# Designing a minibinder against VapC

The target is the tRNA(fMet)-specific endonuclease VapC from unclassified Candidatus Hydrogenedentes.

Target sequence: MKAIDTNVLVRFLVCDDADMTERARCLFEQARDKSEPLLIPTLVLLETLWVLRSSYAFSRDTIIESVKQLLVLPSVTFESYGLVRAFIHEATSASTDLADIIIGLQAKTAGAETTMTFDSKAAKSVLFTMMPL

Starting binder sequence: SELEELIVAVAKAPAEERAEMFRRLKEKYGKSARELRRIAYKVLPKHKVPAVALHEVASEEVRKEEQ

Co-folded model of the target and the binder:
Amino acid sequence: MKAIDTNVLVRFLVCDDADMTERARCLFEQARDKSEPLLIPTLVLLETLWVLRSSYAFSRDTIIESVKQLLVLPSVTFESYGLVRAFIHEATSASTDLADIIIGLQAKTAGAETTMTFDSKAAKSVLFTMMPL
Amino acid sequence: SELEELIVAVAKAPAEERAEMFRRLKEKYGKSARELRRIAYKVLPKHKVPAVALHEVASEEVRKEEQ
């Protein structure tokens, strides 16, 4: 089983370089054809969310839709499908920053009951708790 | 252009409609699935739309054409 990095995933999602996009597509097609899905590490997913927003100006809804489309591909696997499904649920039902949702969900997956924060916006999410005064 | 708009429409379409919409583009413009996929690489970045669904429908049509 092989993993992909952020640059490969972004080429596949965005198509901003025709040669690199075609090379990424071929990798995904080979993974499908061999029934050997490519791993998207959680850290790569997190970085990809940031890159799509800050480098490509994708809207929140476009980013969520991109993740939904990845979730159903036979060419791809994730460290935790449960984490990715929970991410989609939180991202569509709340206004929490997408990166914070991943951070909070990963902390819960690791056994934390909450994630402490100084960020009052993040603390509106049930995943986070505001630092005490 | 009209072709650009129709490609974006395929990318945004519900899953059950994409295959037929893509085949109609092939017929309308006299292009293979492989040619349309390559054109889509140039179109989709300008429009900030998710590309995954288009990759999938185009690749399925390429496989049918190349059997």

All structures and binding effects described here are computed predictions, and none has been measured.

## Variant 1

Problem: What does p.Pro50Leu, in the binder loop before helix 4, do to the starting baseline?

Solution: Predicted affinity decreases sharply. Pro50 rests against target Thr62 and Glu65, whereas the leucine variant cannot be placed reliably. Proline's rigid ring may help hold this loop in shape.

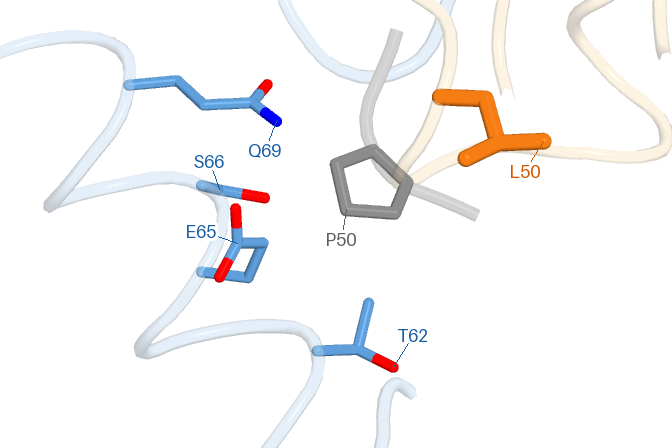
The p.Pro50Leu site, with the old side chain gray, the new one orange, and target Thr62, Glu65, Ser66 and Gln69 blue. Dashes in these pictures mark polar contacts in a single prediction; the text follows the consensus of the predictions, so the two can differ.

## Variant 2

Problem: How does p.Arg37Tyr in binder helix 3 fare?

Solution: It is predicted to bind far worse. Arg37 forms a salt bridge with target Glu22 and lies against target Arg25 despite their like charges. Tyrosine cannot keep that bridge, a possible cause, though its own contacts are uncertain.

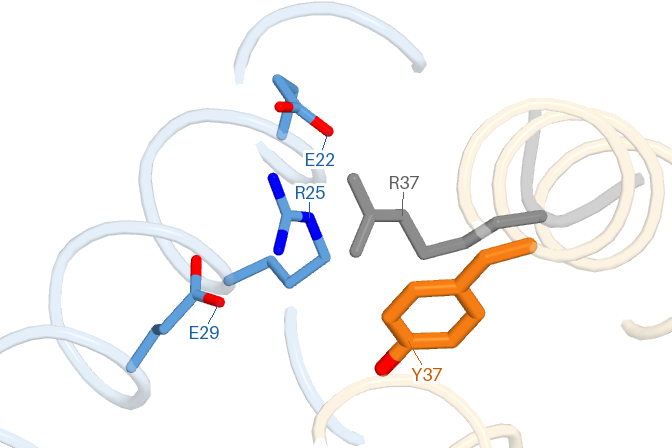
Binder p.Arg37Tyr beside target Glu22, Arg25 and Glu29.

## Variant 3

Problem: What follows from p.Ala53Arg, early in binder helix 4?

Solution: The mutation is computed to be strongly unfavorable. The Ala53 backbone hydrogen-bonds to target Gln69. No dependable complex emerges with arginine, whose long, charged side chain may be hard to accommodate here.

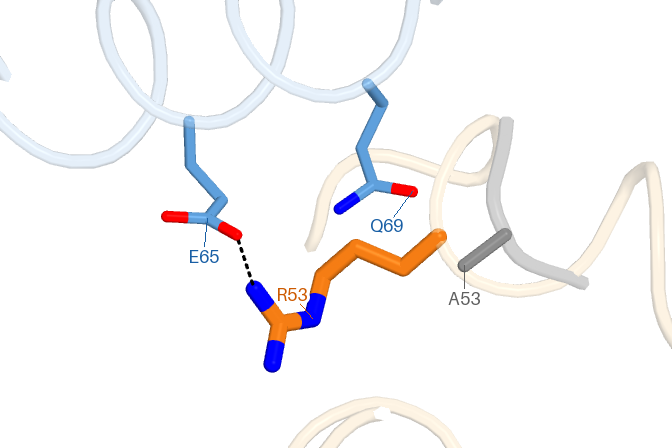
Binder p.Ala53Arg with target Glu65 and Gln69.

## Variant 4

Problem: How does binder helix 3 respond to p.Tyr41Arg?

Solution: The variant is predicted to bind much more weakly. Tyr41 covers target Cys15, Ala18, Thr21 and Glu22 and hydrogen-bonds to Glu22. Flexible arginine probably substitutes poorly for the broad ring, although the variant's placement is unresolved.

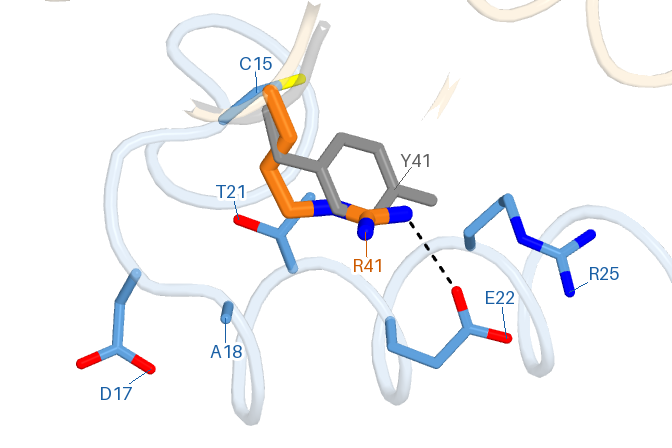
Binder p.Tyr41Arg among target Cys15, Ala18, Thr21 and Glu22.

## Variant 5

Problem: What happens when p.Arg37Asp and p.Pro45Phe in binder helix 3 join p.Lys48Phe in the following loop?

Solution: Together they are predicted to be highly deleterious. In the baseline, Arg37 pairs with target Glu22, Pro45 touches target Cys15 and Asp16, and Lys48 lies on target Phe58 while hydrogen-bonding to the target's Tyr56 backbone. Aspartate might repel Glu22, but the new geometry is uncertain and no single mutation can be blamed.

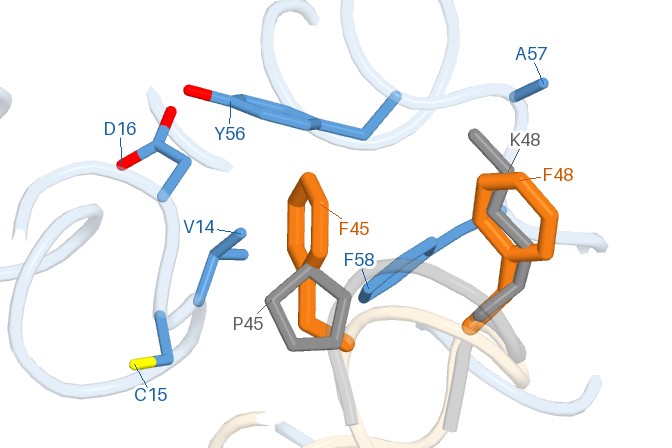
Binder p.Lys48Phe and p.Pro45Phe with target Cys15, Asp16, Tyr56 and Phe58.

## Variant 6

Problem: How do p.Pro45Leu and p.Lys48Ile fare alongside p.Arg63His in binder helix 4?

Solution: Predicted affinity decreases. Leucine replaces the proline by target Cys15 and Asp16, isoleucine lacks lysine's amine for bonding to target Tyr56, and mostly neutral histidine is unlikely to keep Arg63's salt bridge with target Glu29. Any of these could matter, and the modelled arrangement is doubtful.

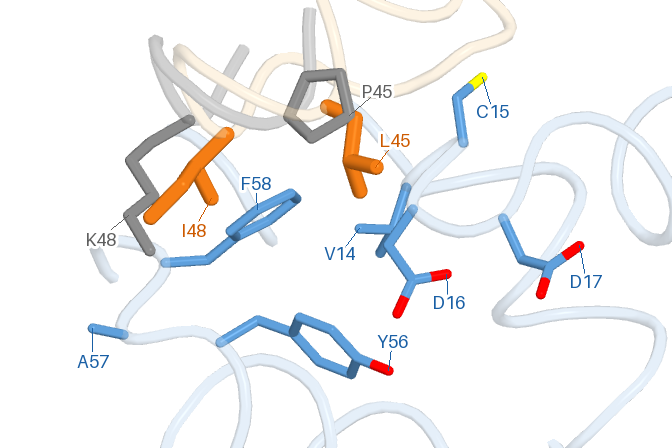
Binder p.Lys48Ile and p.Pro45Leu, overlaid on the baseline's pose, near target Cys15, Asp16, Tyr56 and Phe58.

## Variant 7

Problem: What is the effect of p.Ser59Asp in binder helix 4?

Solution: The variant is predicted to bind more tightly and becomes the baseline. Serine only grazes target Arg25 and Glu29, while aspartate settles against Arg25 in a salt bridge, and binder His55 also reaches Arg25. These gains apparently outweigh the nearby negative Glu29 and two losses: binder Pro50's contact with target Glu65, and binder Ala53's backbone hydrogen bond to target Gln69.

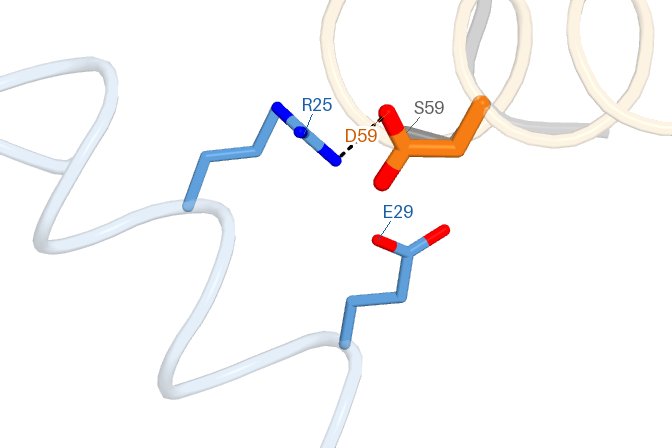
Binder p.Ser59Asp facing target Arg25 and Glu29.

## Variant 8

Problem: What does p.Val52Pro do in the first turn of binder helix 4?

Solution: Predicted affinity increases, and the mutation is carried forward. Valine touches target Phe12, Gln69 and Leu73; proline trades Leu73 for target Leu13. Binder Pro50 gains target Ser66, and binder Ala53 recovers its bond to Gln69. Proline is often tolerated at a helix's start, where it may stiffen the backbone while fitting this largely hydrophobic patch.

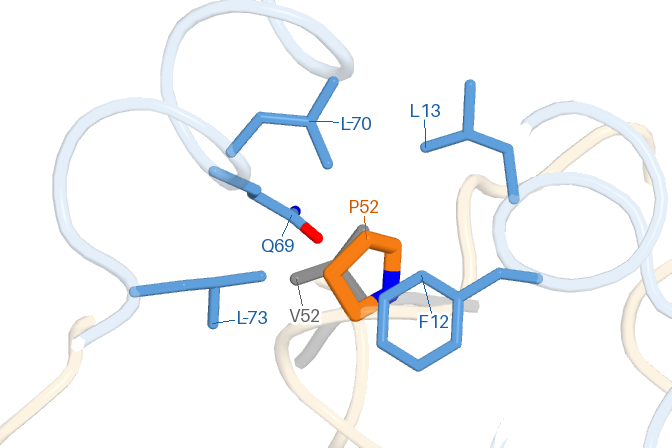
Binder p.Val52Pro with target Phe12, Leu13, Gln69 and Leu73.

## Variant 9

Problem: How does p.Arg63Lys in binder helix 4 compare with the baseline?

Solution: It is predicted to be neutral and is not kept. Arg63 pairs with target Glu29 but also sits near the positive target Arg32, while lysine finds no lasting partner. Losing an attraction and a repulsion together may roughly balance out.

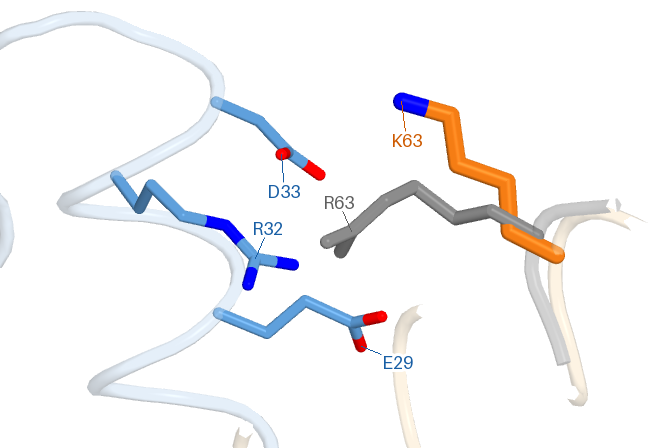
Binder p.Arg63Lys near target Glu29, Arg32 and Asp33.

## Variant 10

Problem: What does the loop mutation p.Pro50Leu do now that the binder carries Pro52 and Asp59?

Solution: It is computed to be unfavorable, so proline stays. Leucine keeps proline's contacts with target Thr62 and Ser66 and adds target Leu13, Val14, Leu52 and Phe58. Binder Pro52 and Ala53 also gain contacts, but binder Tyr41 loses its packing against target Cys15, Ala18 and Glu22. The larger side chain may shift the binder, improving local packing at Tyr41's expense.

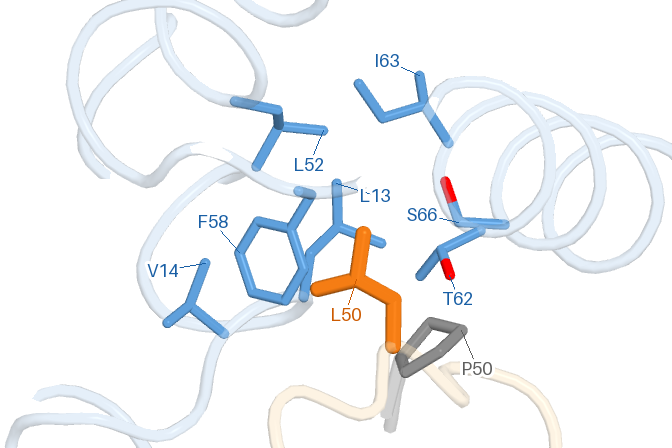
Binder p.Pro50Leu among target Leu13, Val14, Leu52, Phe58, Thr62 and Ser66.

## Variant 11

Problem: What comes of p.Val10Ile in binder helix 1?

Solution: Predicted affinity is essentially unchanged, and the baseline stands. Neither residue touches the target consistently, which probably explains why the extra carbon matters little.

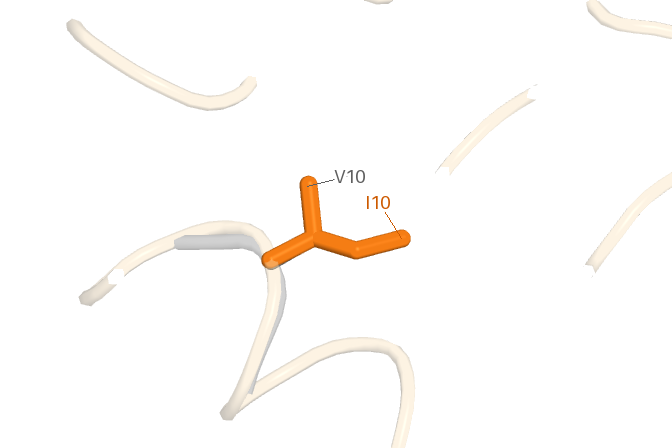
Binder p.Val10Ile, with no target residue near enough to draw.

## Variant 12

Problem: How does p.Tyr41Lys in binder helix 3 fare?

Solution: It is predicted to bind far worse, with no trustworthy placement on the target. Lysine could in principle attract target Glu22, but it lacks the flat ring that tyrosine lays across target Cys15, Ala18 and Thr21.

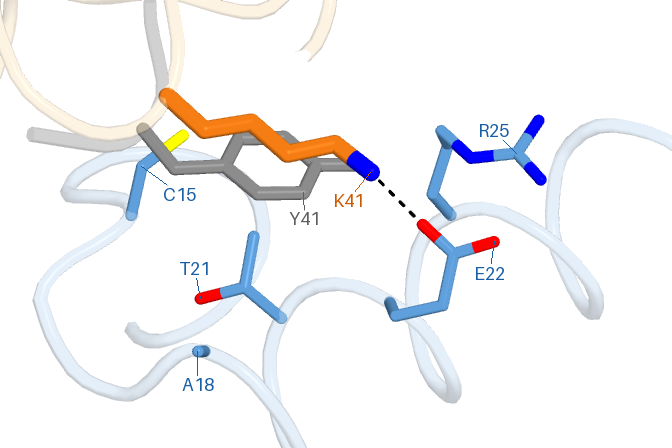
Binder p.Tyr41Lys beside target Cys15, Ala18, Thr21 and Glu22.

## Variant 13

Problem: What results from combining p.Ala51Tyr, p.Asp59Ala and p.Arg63Tyr in binder helix 4?

Solution: Predicted affinity decreases steeply, and the set is dropped. Ala51 shares a backbone-to-backbone hydrogen bond with target Leu13, a close approach that tyrosine might obstruct. The other mutations remove the charges that pair with target Arg25 and Glu29. The resulting complex is uncertain, and the effects cannot be separated.

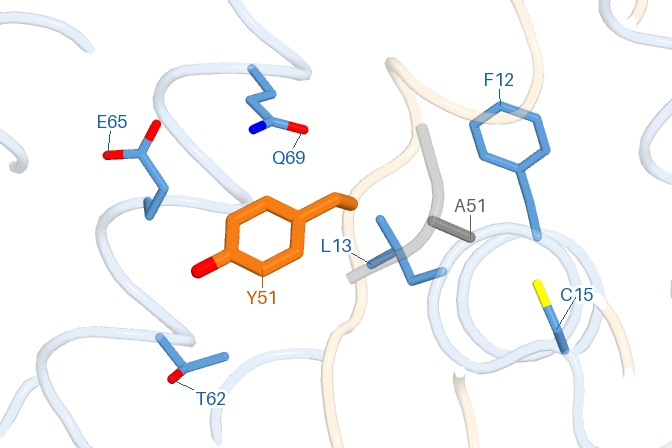
Binder p.Ala51Tyr with target Phe12, Leu13, Cys15 and Gln69.

## Variant 14

Problem: What results from combining p.Ala58Ile, p.Val62Glu and p.Arg63Lys in binder helix 4?

Solution: This variant is predicted to bind better, and all three mutations enter the baseline. Lys63 forms a salt bridge with target Asp33, replacing arginine's bridge to target Glu29 and its closeness to target Arg32. Binder Ala53 gains packing against target Gln69. Binder positions 58 and 62 make no persistent target contact before or after. Since p.Arg63Lys alone is predicted to be neutral, they may contribute indirectly, but the credit belongs to the set.

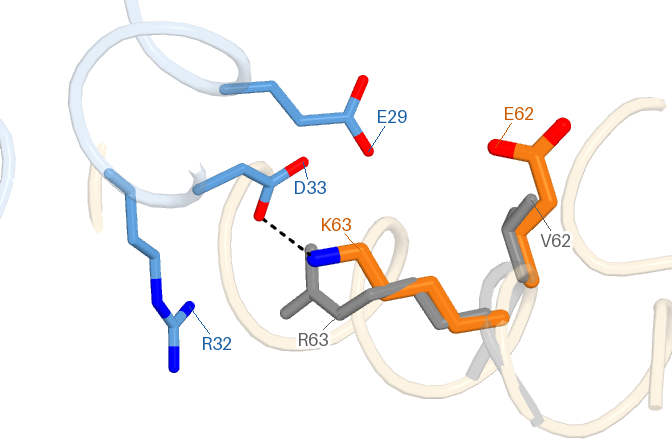
Binder p.Arg63Lys and p.Val62Glu with target Glu29, Arg32 and Asp33.

## Variant 15

Problem: How does binder helix 4 respond to p.Glu56Gly?

Solution: The variant is predicted to bind more weakly and is set aside. Glu56 forms a salt bridge with target Arg32 and leans on target Leu73. Glycine keeps neither contact, and its flexibility may also loosen the helix.

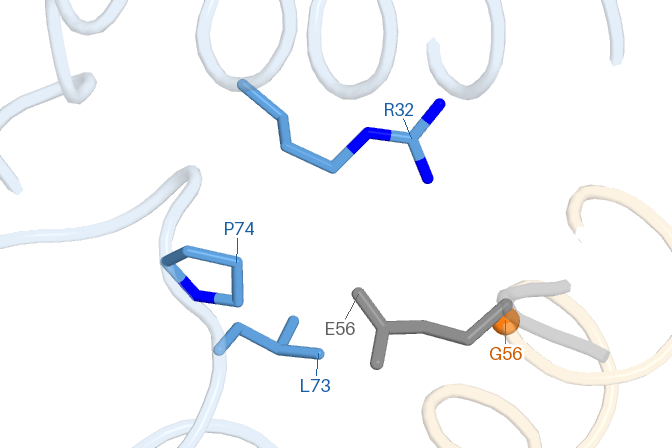
Binder p.Glu56Gly near target Arg32, Leu73 and Pro74.

## Variant 16

Problem: What does p.Glu56Ala do at the same binder position?

Solution: It is predicted to be neutral, and Glu56 remains. Alanine also gives up target Arg32 and Leu73, yet it favors helices. This suggests that glycine's penalty comes from the backbone more than from the missing contacts.

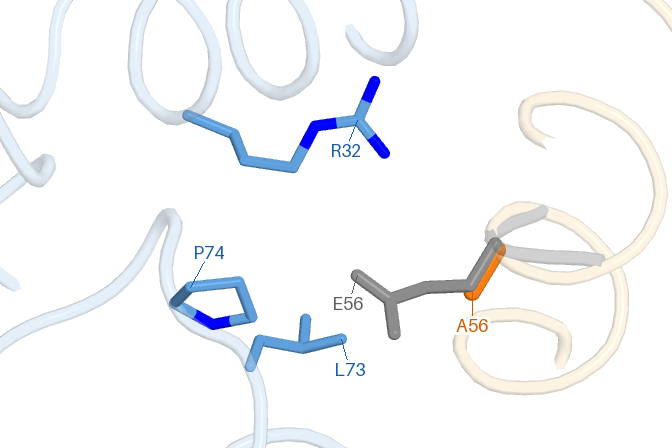
Binder p.Glu56Ala near target Arg32, Leu73 and Pro74.

## Variant 17

Problem: How does p.Tyr41Arg in binder helix 3 fare on the current baseline?

Solution: It is again computed to be strongly unfavorable. Arginine forms a salt bridge with target Glu22 but abandons tyrosine's contacts with target Cys15, Ala18 and Thr21 and approaches the positive target Arg25. Binder Pro45 also loses target Asp16. A charge pair seems unable to replace the ring's packing.

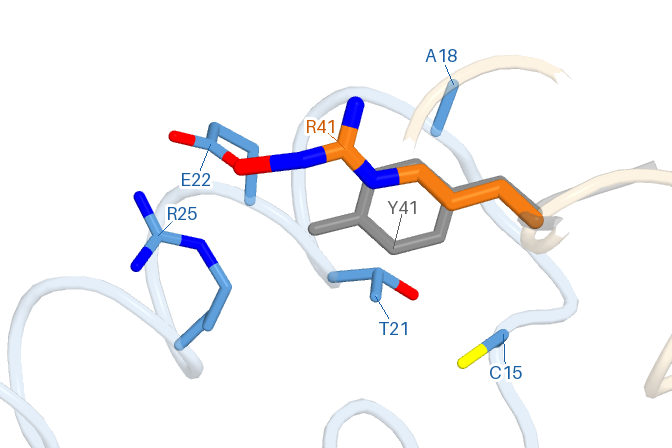
Binder p.Tyr41Arg with target Cys15, Ala18, Thr21, Glu22 and Arg25.

## Variant 18

Problem: What is the effect of p.Pro45Asn in binder helix 3?

Solution: The mutation is predicted to be deleterious and is not adopted. Both residues touch target Cys15 and Asp16. Binder Lys48 loses target Ala57, while binder Arg38, Pro50 and Ala51 gain contacts with target Asp19, Glu65 and Leu13, respectively. These changes do not readily explain the result.

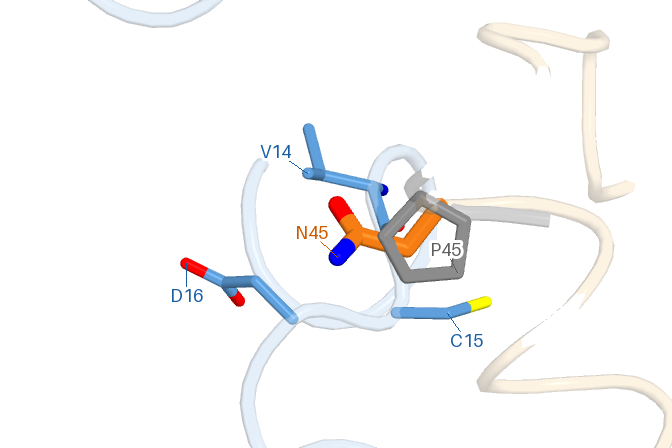
Binder p.Pro45Asn beside target Val14, Cys15 and Asp16.

## What the predictions favor

The best design is variant 14, carrying p.Val52Pro, p.Ala58Ile, p.Ser59Asp, p.Val62Glu and p.Arg63Lys. It is predicted to bind far better than the start, with a confidently modelled interface.

Final binder sequence: SELEELIVAVAKAPAEERAEMFRRLKEKYGKSARELRRIAYKVLPKHKVPAPALHEVIDEEEKKEEQ

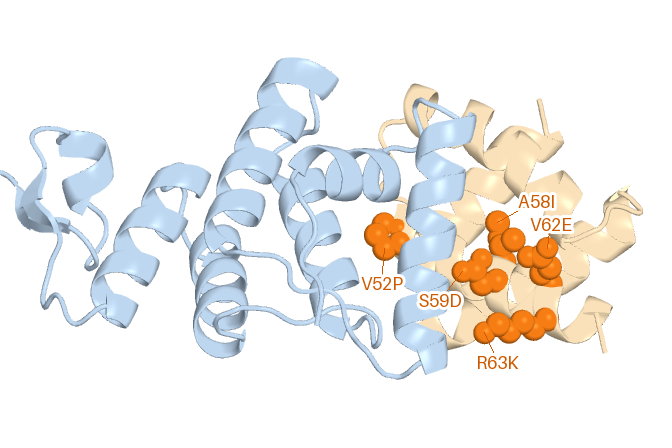
The whole final complex, with the target pale blue, the binder pale orange, and side chains that differ from the start as orange spheres.

The predictions favor an aromatic Tyr41 on the binder, spread over target Cys15, Ala18, Thr21 and Glu22. They also favor compact, rigid prolines at binder positions 45, 50 and 52, the last against target Phe12 and Leu13. Small alanines appear to suit binder positions 51 and 53, whose backbones bond to target Leu13 and Gln69. Binder Lys48 and His55 hydrogen-bond to the target backbone, though neither is tested alone.

Among the binder's charges, the predictions favor Asp59 opposite target Arg25, and Lys63 near target Asp33 when accompanied by Ile58 and Glu62. Binder Glu56 and Glu60 pair with target Arg32, although helix-friendly alanine serves about as well at 56. Arginine is preferred to tyrosine at binder position 37 in the starting design, but its bridge to target Glu22 is absent from the final model.

The predictions argue against flexible positive residues at binder position 41, asparagine at 45, leucine at 50, arginine at 53 and glycine at 56, even where such mutations add contacts.